Researcher: An arginine, with its long, positively charged side chain, stands out on a helix of the quinol monooxygenase YgiN from Eubacteriales. That protein is our target, and the binder is a nanobody, numbered sequentially along its chain.

Target sequence: MIIDLIKFTAKTDCIDSAIRAMKTQTAQNRRDEGCLMSHVFQSGRNPAELYMLLGWENREALEKHLAAPHDAEFRADMDDKIAGPPEFFDWTQLV

Starting nanobody: EVQLVESGGGLVQAGGSLRLSCVASGIDNISDVMAWYRQPPGNERDWVATIAGEVTAYADSVKGRFTVSRDNAKNTLYLQMNSLEPEDTATYYCWDLDRFIWGQGTLVTVSS

The two are predicted to dock like this:
Amino acid sequence: MIIDLIKFTAKTDCIDSAIRAMKTQTAQNRRDEGCLMSHVFQSGRNPAELYMLLGWENREALEKHLAAPHDAEFRADMDDKIAGPPEFFDWTQLV
Amino acid sequence: EVQLVESGGGLVQAGGSLRLSCVASGIDNISDVMAWYRQPPGNERDWVATIAGEVTAYADSVKGRFTVSRDNAKNTLYLQMNSLEPEDTATYYCWDLDRFIWGQGTLVTVSS
């Protein structure tokens, strides 16, 4: 399983709209072939810090997702809602 | 400082072809996930094509006419546009999806 964690920092005025966009993307991600999990989290310490946790069966499934039209729409929708570039975390599951 | 610079736009007759290039500077390699968007005059930006690794995807309006590709050795993303129509008239932008960086755009005008 390929684990991918992405952090989005929303602009202060865009927190609710960013959350709505991420919720919609999560539902669409779960319909992508090879998607094993897709979840959205909000930081309890900073409400503007939002996280998307993704799990993919293999590299091919991840690449198909990254090229999917709905992912392009999501990224374009998020562009005016985030305060800076997203941060990517490359994780390995240990347990 | 990372910049994306598009080139290859211009005036072309309907049915013609253009090849757009997007060259990155300030980094060694473009991201694995790159895209083309276009903004028709007076309209919002529309997604055109994405390349992620070996996988490509296209908007329905350009399938079969446009091809996205890259040359990692040249740090360059390409868009081959064939069978151009007046509705393809737009400013074309490349986008680095991981860095969230847009190019400055190159204008394509398709005359009937």

Modeller: The arginine is the target's Arg75. Every structure and outcome here is computed, and none is measured. The starting nanobody has no reliable predicted placement on the target.

Researcher: What does Val33Glu, in the binder's CDR1, do?

Modeller: Val33 has no dependable contacts to begin with, and predicted affinity falls. The mutant is not reliably placed either, so contacts cannot explain the drop. We keep the starting sequence.

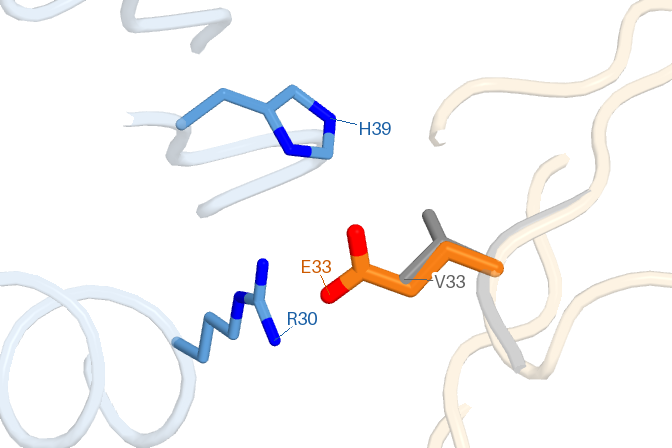
Val33Glu near target Arg30 and His39, with the old binder laid onto the new pose; close-ups show old side chains in gray, new ones in orange and target residues in blue. In every panel, a dashed line is a polar contact in that particular model; the discussion ignores those that don't recur across predictions.

Researcher: How about Ala52His in CDR2 together with Phe100Val in CDR3?

Modeller: Neither original residue has a known partner yet. The pair underperforms in silico and is dropped. The pose stays uncertain, and neither mutation can be singled out.

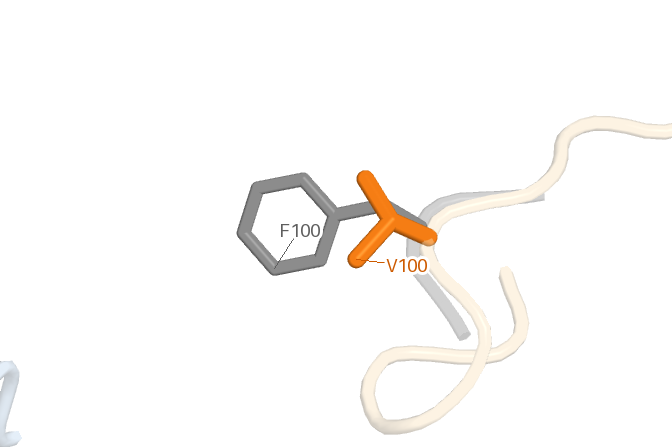
Phe100Val, with the old binder laid onto the new pose and no target residue near enough to draw.

Researcher: And Leu97Gly, in CDR3?

Modeller: Leu97 likewise has no established contact. Predicted affinity rises, and this design becomes the current lead. It has a credible pose, with the Gly97 backbone hydrogen bonding to target Arg75. Glycine's small size and flexibility may let the loop settle there.

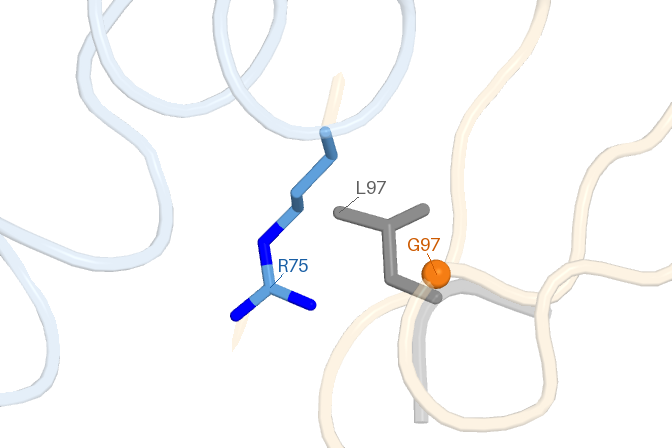
Leu97Gly beside target Arg75.

Researcher: What happens with Ala57Leu, in CDR2?

Modeller: Ala57 rests against the target's helical Ala67. The mutant is predicted to bind far worse, and its pose becomes unreliable. Alanine facing alanine suggests a close approach with little room for leucine.

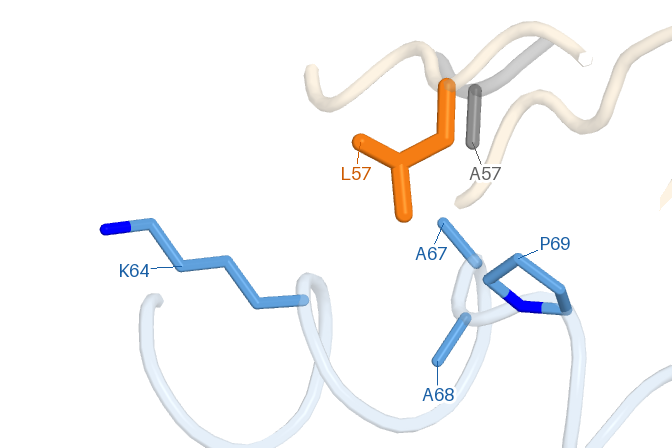
Ala57Leu near target Lys64, Ala67, Ala68 and Pro69.

Researcher: What about Asp32Ser, in CDR1?

Modeller: Asp32 lies near target Glu63, one negative charge beside another. The mutation is predicted to be neutral, so the lead keeps Asp32. Serine makes no lasting target contact, and the repulsion it removes apparently costs little.

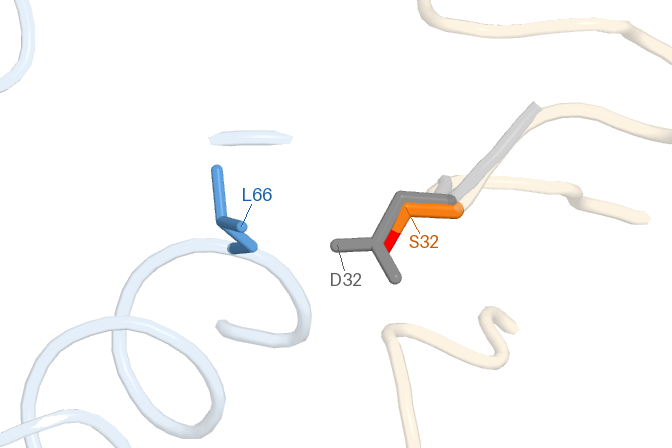
Asp32Ser near target Leu66.

Researcher: How does Phe100Asn fare?

Modeller: Phe100 nestles among the target's Arg75, Met78, Asp79, Ile82 and Pro86, where a helix gives way to a loop. Predicted affinity falls steeply, and no trustworthy pose remains. A small polar amide probably cannot replace the ring's broad, nonpolar contact.

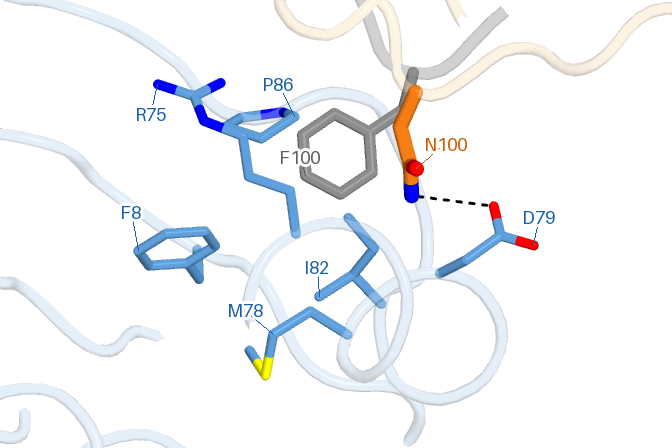
Phe100Asn among target Phe8, Arg75, Met78, Asp79, Ile82 and Pro86.

Researcher: Asp98Glu lengthens a CDR3 side chain but keeps its charge. What follows?

Modeller: Asp98 forms a salt bridge with target Arg75 and lies against Phe88, on a target strand. Predicted affinity is about the same, and Asp98 stays. Glutamate keeps the Phe88 contact without the salt bridge, which suggests the bridge is dispensable.

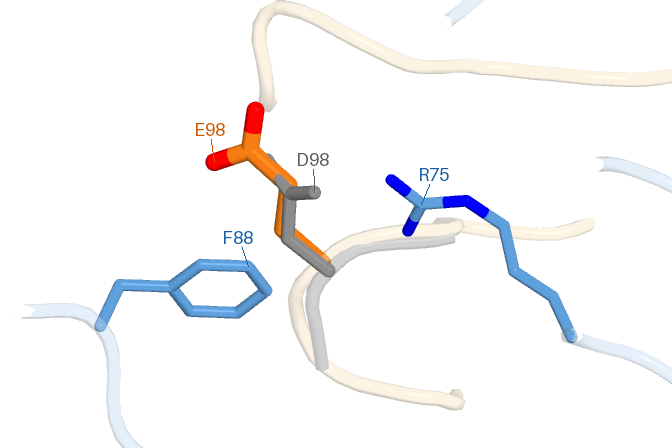
Asp98Glu with target Arg75 and Phe88.

Researcher: And Thr50Ile, in CDR2?

Modeller: Thr50 also sits against target Ala67. This design underperforms badly in silico and cannot be placed with confidence. Isoleucine keeps threonine's branching but is larger and lacks the hydroxyl, and either difference could matter.

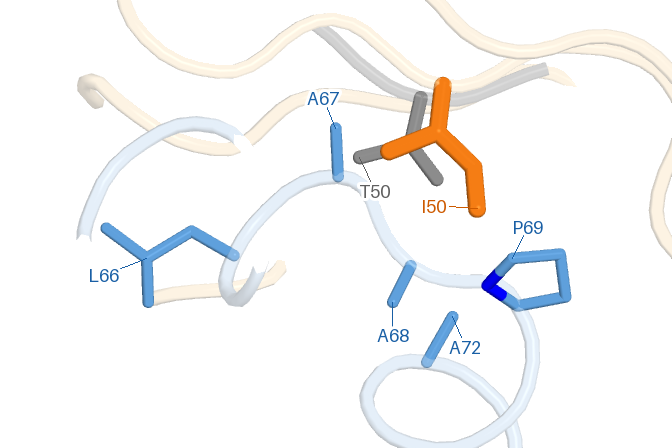
Thr50Ile near target Leu66, Ala67, Ala68, Pro69 and Ala72.

Researcher: What do Gly97Ile and Phe100Trp do together?

Modeller: Gly97 has its backbone hydrogen bond to target Arg75, and Phe100 covers the patch from Arg75 to Pro86. Predicted affinity increases greatly, and both mutations enter the current lead.

Ile97 now leans on Arg75 in place of that bond. Trp100 gives up target Met78, keeps the other partners, reaches Pro85 and Phe88, and hydrogen bonds to Asp79. Binder Trp95 gains target Ala76 and Asp79, while binder Ala52 trades Ala67 for Glu63. Tryptophan's wider ring and NH donor plausibly suit a nonpolar patch with an acidic edge, but the credit cannot be divided between the mutations.

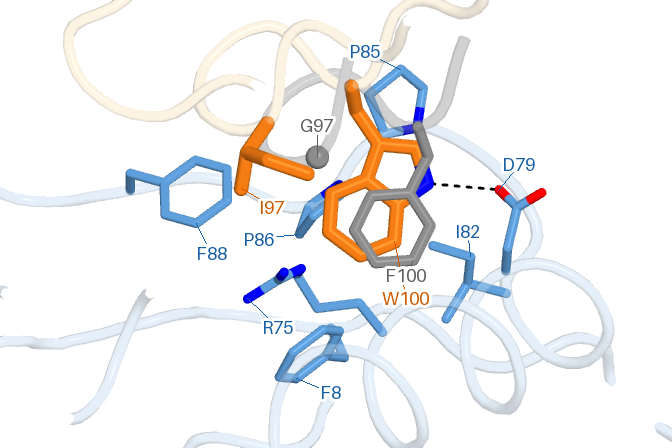
Phe100Trp and Gly97Ile with target Phe8, Arg75, Asp79, Ile82, Pro85, Pro86 and Phe88.

Researcher: What does Gly53Lys do in CDR2?

Modeller: Gly53 only grazes target Glu63. The mutation is predicted to be deleterious and is not kept. Lysine lies along Glu63 but also approaches the target's positive Arg59, and binder Val55 loses target Lys64. Charge repulsion may contribute, as may the loss of glycine's flexibility.

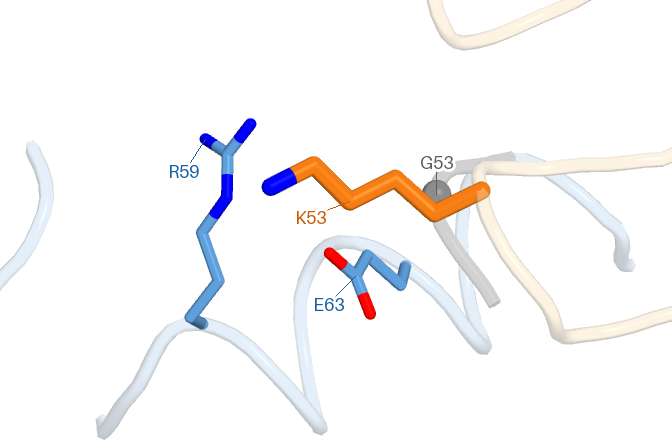
Gly53Lys between target Arg59 and Glu63.

Researcher: How about Ile97Leu with Asp98Ile?

Modeller: Ile97 rests on target Arg75, and in this lead Asp98 just brushes Phe88. The design is predicted to bind much worse. The replacements make much the same contacts, but binder Trp100 loses Phe88. The altered shapes may shift the loop, though the contacts explain little of so large a drop.

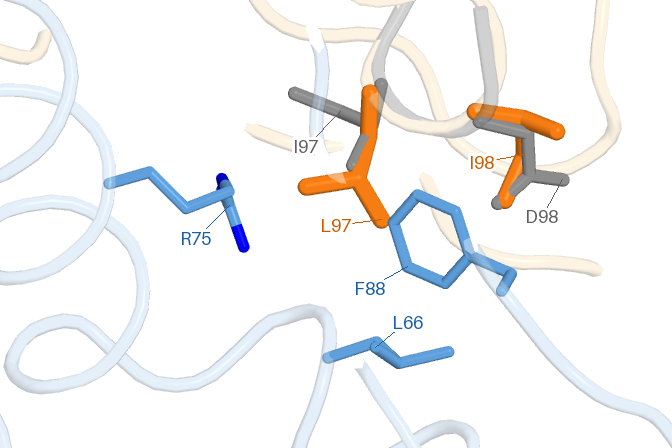
Ile97Leu and Asp98Ile near target Leu66, Arg75 and Phe88.

Researcher: And Val33Lys with Ile97Tyr?

Modeller: Val33 touches target Leu66, and Ile97 touches Arg75. Predicted affinity decreases sharply, leaving no dependable pose. A charge against leucine could be costly, and so could a bulky ring in isoleucine's place, but this pair cannot separate them.

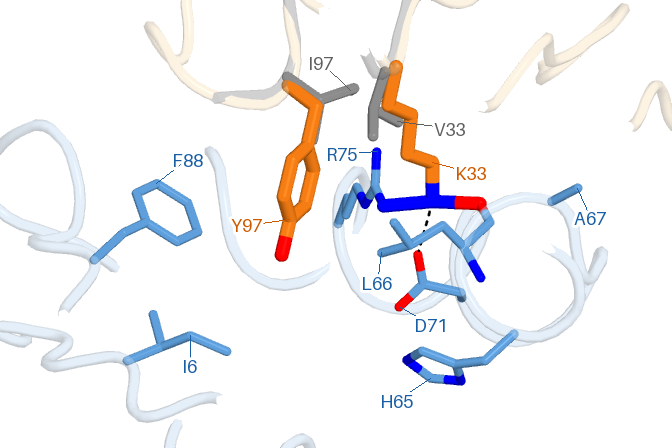
Ile97Tyr and Val33Lys near target Ile6, His65, Leu66, Ala67, Asp71, Arg75 and Phe88.

Researcher: What comes of two tyrosines, Asp98Tyr and Trp100Tyr?

Modeller: Asp98 skims target Phe88, while Trp100 spans the patch from Arg75 to Phe88 and hydrogen bonds to Asp79. The pair underperforms by a wide margin in silico.

Tyr98 does settle against Phe88. Tyr100 still bonds to Asp79 and touches Ile82, Pro85 and Pro86, but no longer rests on Arg75 or Phe88. Binder Trp95 loses target Ala76 and Asp79, and binder Trp102 loses its hydrogen bond to Asp79. The smaller ring at 100 may loosen this whole cluster, although Tyr98 could share the blame.

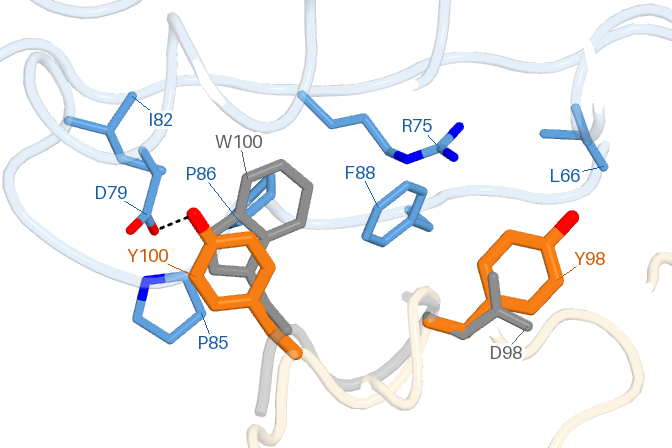
Trp100Tyr and Asp98Tyr with target Leu66, Arg75, Asp79, Ile82, Pro85, Pro86 and Phe88.

Researcher: What about Thr50Asp?

Modeller: Thr50 still lies against target Ala67. Predicted affinity falls a long way, and the placement turns uncertain. Burying a charge against alanine is likely expensive. Since isoleucine also does poorly, this spot seems to prefer threonine's compact, uncharged shape.

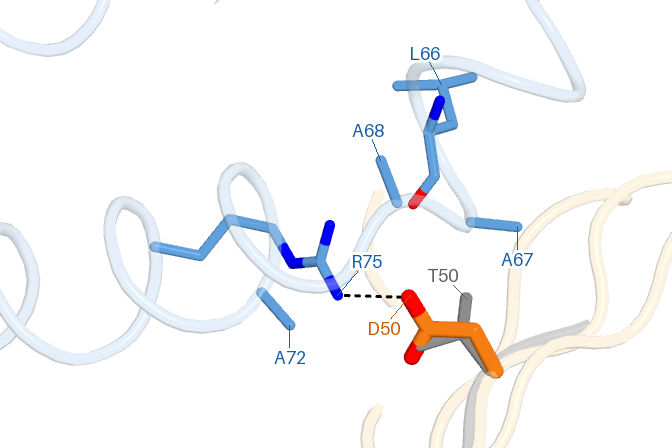
Thr50Asp near target Leu66, Ala67, Ala68, Ala72 and Arg75.

Researcher: How do Val55Lys in CDR2 and Arg99Leu in CDR3 fare together?

Modeller: Val55 lies across target Glu63 and Lys64, and Arg99 has only a glancing contact with Pro85. The combination is predicted to be strongly deleterious, with no reliable pose. The new lysine might be repelled by Lys64, but the cause could equally lie at 99.

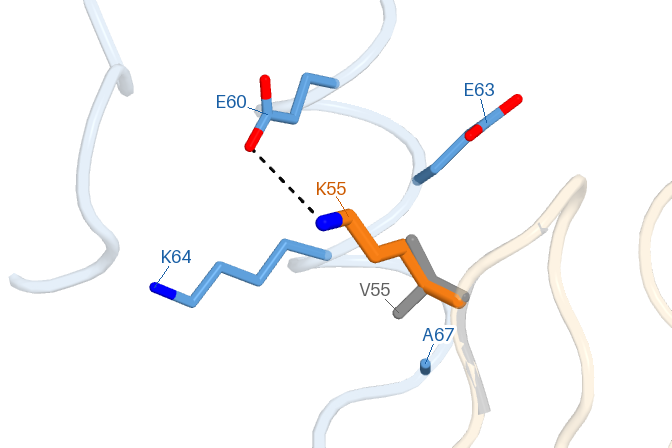
Val55Lys near target Glu60, Glu63, Lys64 and Ala67.

Researcher: And Asp98Phe on its own?

Modeller: Asp98 makes only that faint contact with target Phe88. The mutant outperforms the current lead in silico and replaces it. Phe98 sits properly against Phe88, and binder Ala52 regains target Ala67. Pairing two aromatic rings probably buries more nonpolar surface than aspartate can.

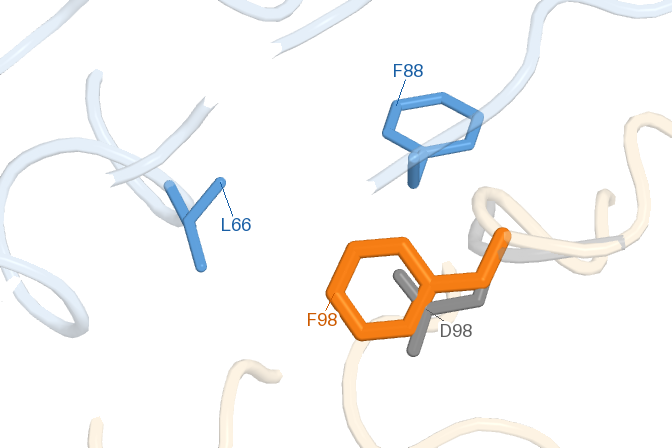
Asp98Phe with target Leu66 and Phe88.

Researcher: What happens with Trp95Gln and Ile97Gln, both in CDR3?

Modeller: Trp95 lies along the target's Arg75, Ala76 and Asp79, and Ile97 is against Arg75. Predicted affinity decreases steeply. Gln95 holds no stable contact. Gln97 still touches Arg75 and adds backbone and side-chain hydrogen bonds to it, while binder Trp100 gains target Phe8 and binder Trp102 leans on Asp79. Those gains apparently cannot make up for the lost nonpolar surface, though neither mutation is isolated.

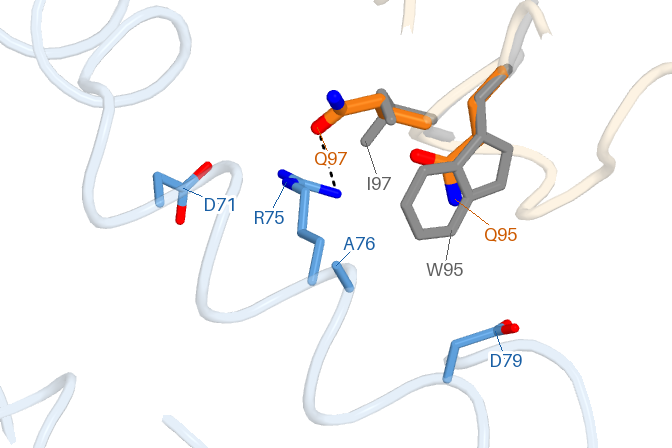
Ile97Gln and Trp95Gln near target Asp71, Arg75, Ala76 and Asp79.

Researcher: How about Phe98Ile?

Modeller: Phe98 rests on target Phe88. With isoleucine, the design is predicted to bind far worse. Ile98 hardly reaches Phe88, binder Trp100 loses it too, and binder Ala52 and Val55 lose target Ala67. Being hydrophobic seems insufficient here, and the ring's reach and flat shape probably matter. Isoleucine may therefore also have hurt the earlier design that pairs it with Leu97.

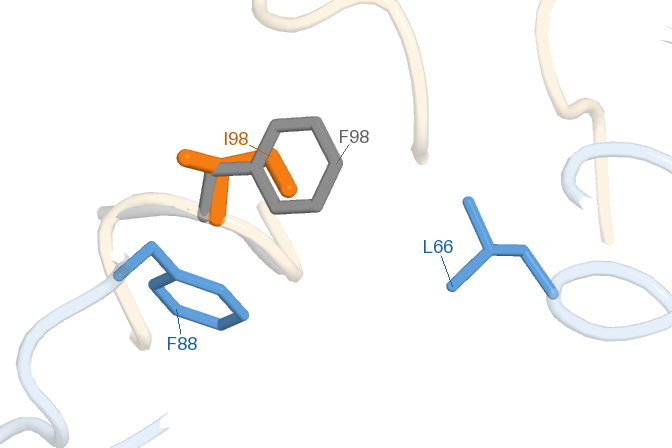
Phe98Ile with target Leu66 and Phe88.

Researcher: And Ala52Gly with Gly53Tyr?

Modeller: Ala52 fits against target Glu63, Leu66 and Ala67, while Gly53 skims Glu63. Predicted affinity falls substantially, so the lead stands.

Gly52 retains only a light touch on Glu63. Binder Tyr53 and Glu54 make backbone hydrogen bonds to Glu63, binder Asp32 leaves Glu63 for a salt bridge with target Arg59, and binder Tyr37 meets target Ala72. However, binder Val55 loses Ala67 and binder Trp95 loses Arg75. The new polar contacts seem a poor trade for snug packing, whichever mutation drives the shift.

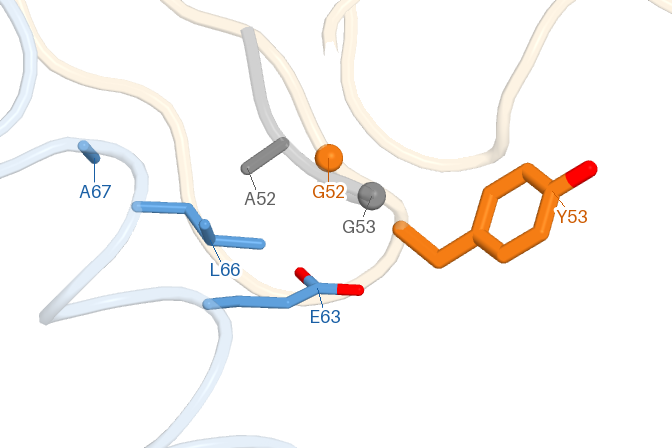
Ala52Gly and Gly53Tyr near target Glu63, Leu66 and Ala67.

Researcher: Which design is best overall?

Modeller: The one carrying Leu97Ile, Asp98Phe and Phe100Trp, all in CDR3. It is predicted to bind far better than the start, with a confidently modelled interface.

Final nanobody: EVQLVESGGGLVQAGGSLRLSCVASGIDNISDVMAWYRQPPGNERDWVATIAGEVTAYADSVKGRFTVSRDNAKNTLYLQMNSLEPEDTATYYCWDIFRWIWGQGTLVTVSS

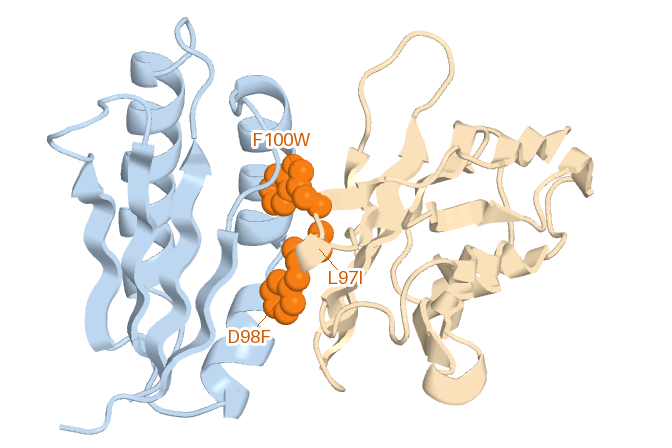
The final complex, with the target in pale blue, the binder in pale orange and side chains that differ from the start as orange spheres.

Researcher: So what does this target want from a binder?

Modeller: The predictions favor large nonpolar side chains around the target's Arg75, Asp79 and Phe88. Binder Trp100 covers that patch and hydrogen bonds to Asp79, Phe98 meets Phe88, and Trp95 and Ile97 rest on Arg75. Of these, only positions 98 and 100 have single mutations pointing to an aromatic ring, so the case for Trp95, Ile97 and tryptophan over phenylalanine at 100 rests on paired changes.

Around target Leu66 and Ala67, the predictions favor compact, uncharged binder residues: Thr50 and Ala57 most clearly, along with Val33, Ala52 and Val55, and glycine at 53. The binder's framework completes the modelled interface, with Tyr37 bonding to the backbone of target Ala72, Trp47 against Pro69 and Ala72, and Trp102 bonding to Asp79.

They disfavor bulk or charge facing Ala67, lysine near target Arg59, a small polar residue at binder position 100 and isoleucine at 98. Extra hydrogen bonds or salt bridges bring no predicted gain in these designs when close packing is lost along the way.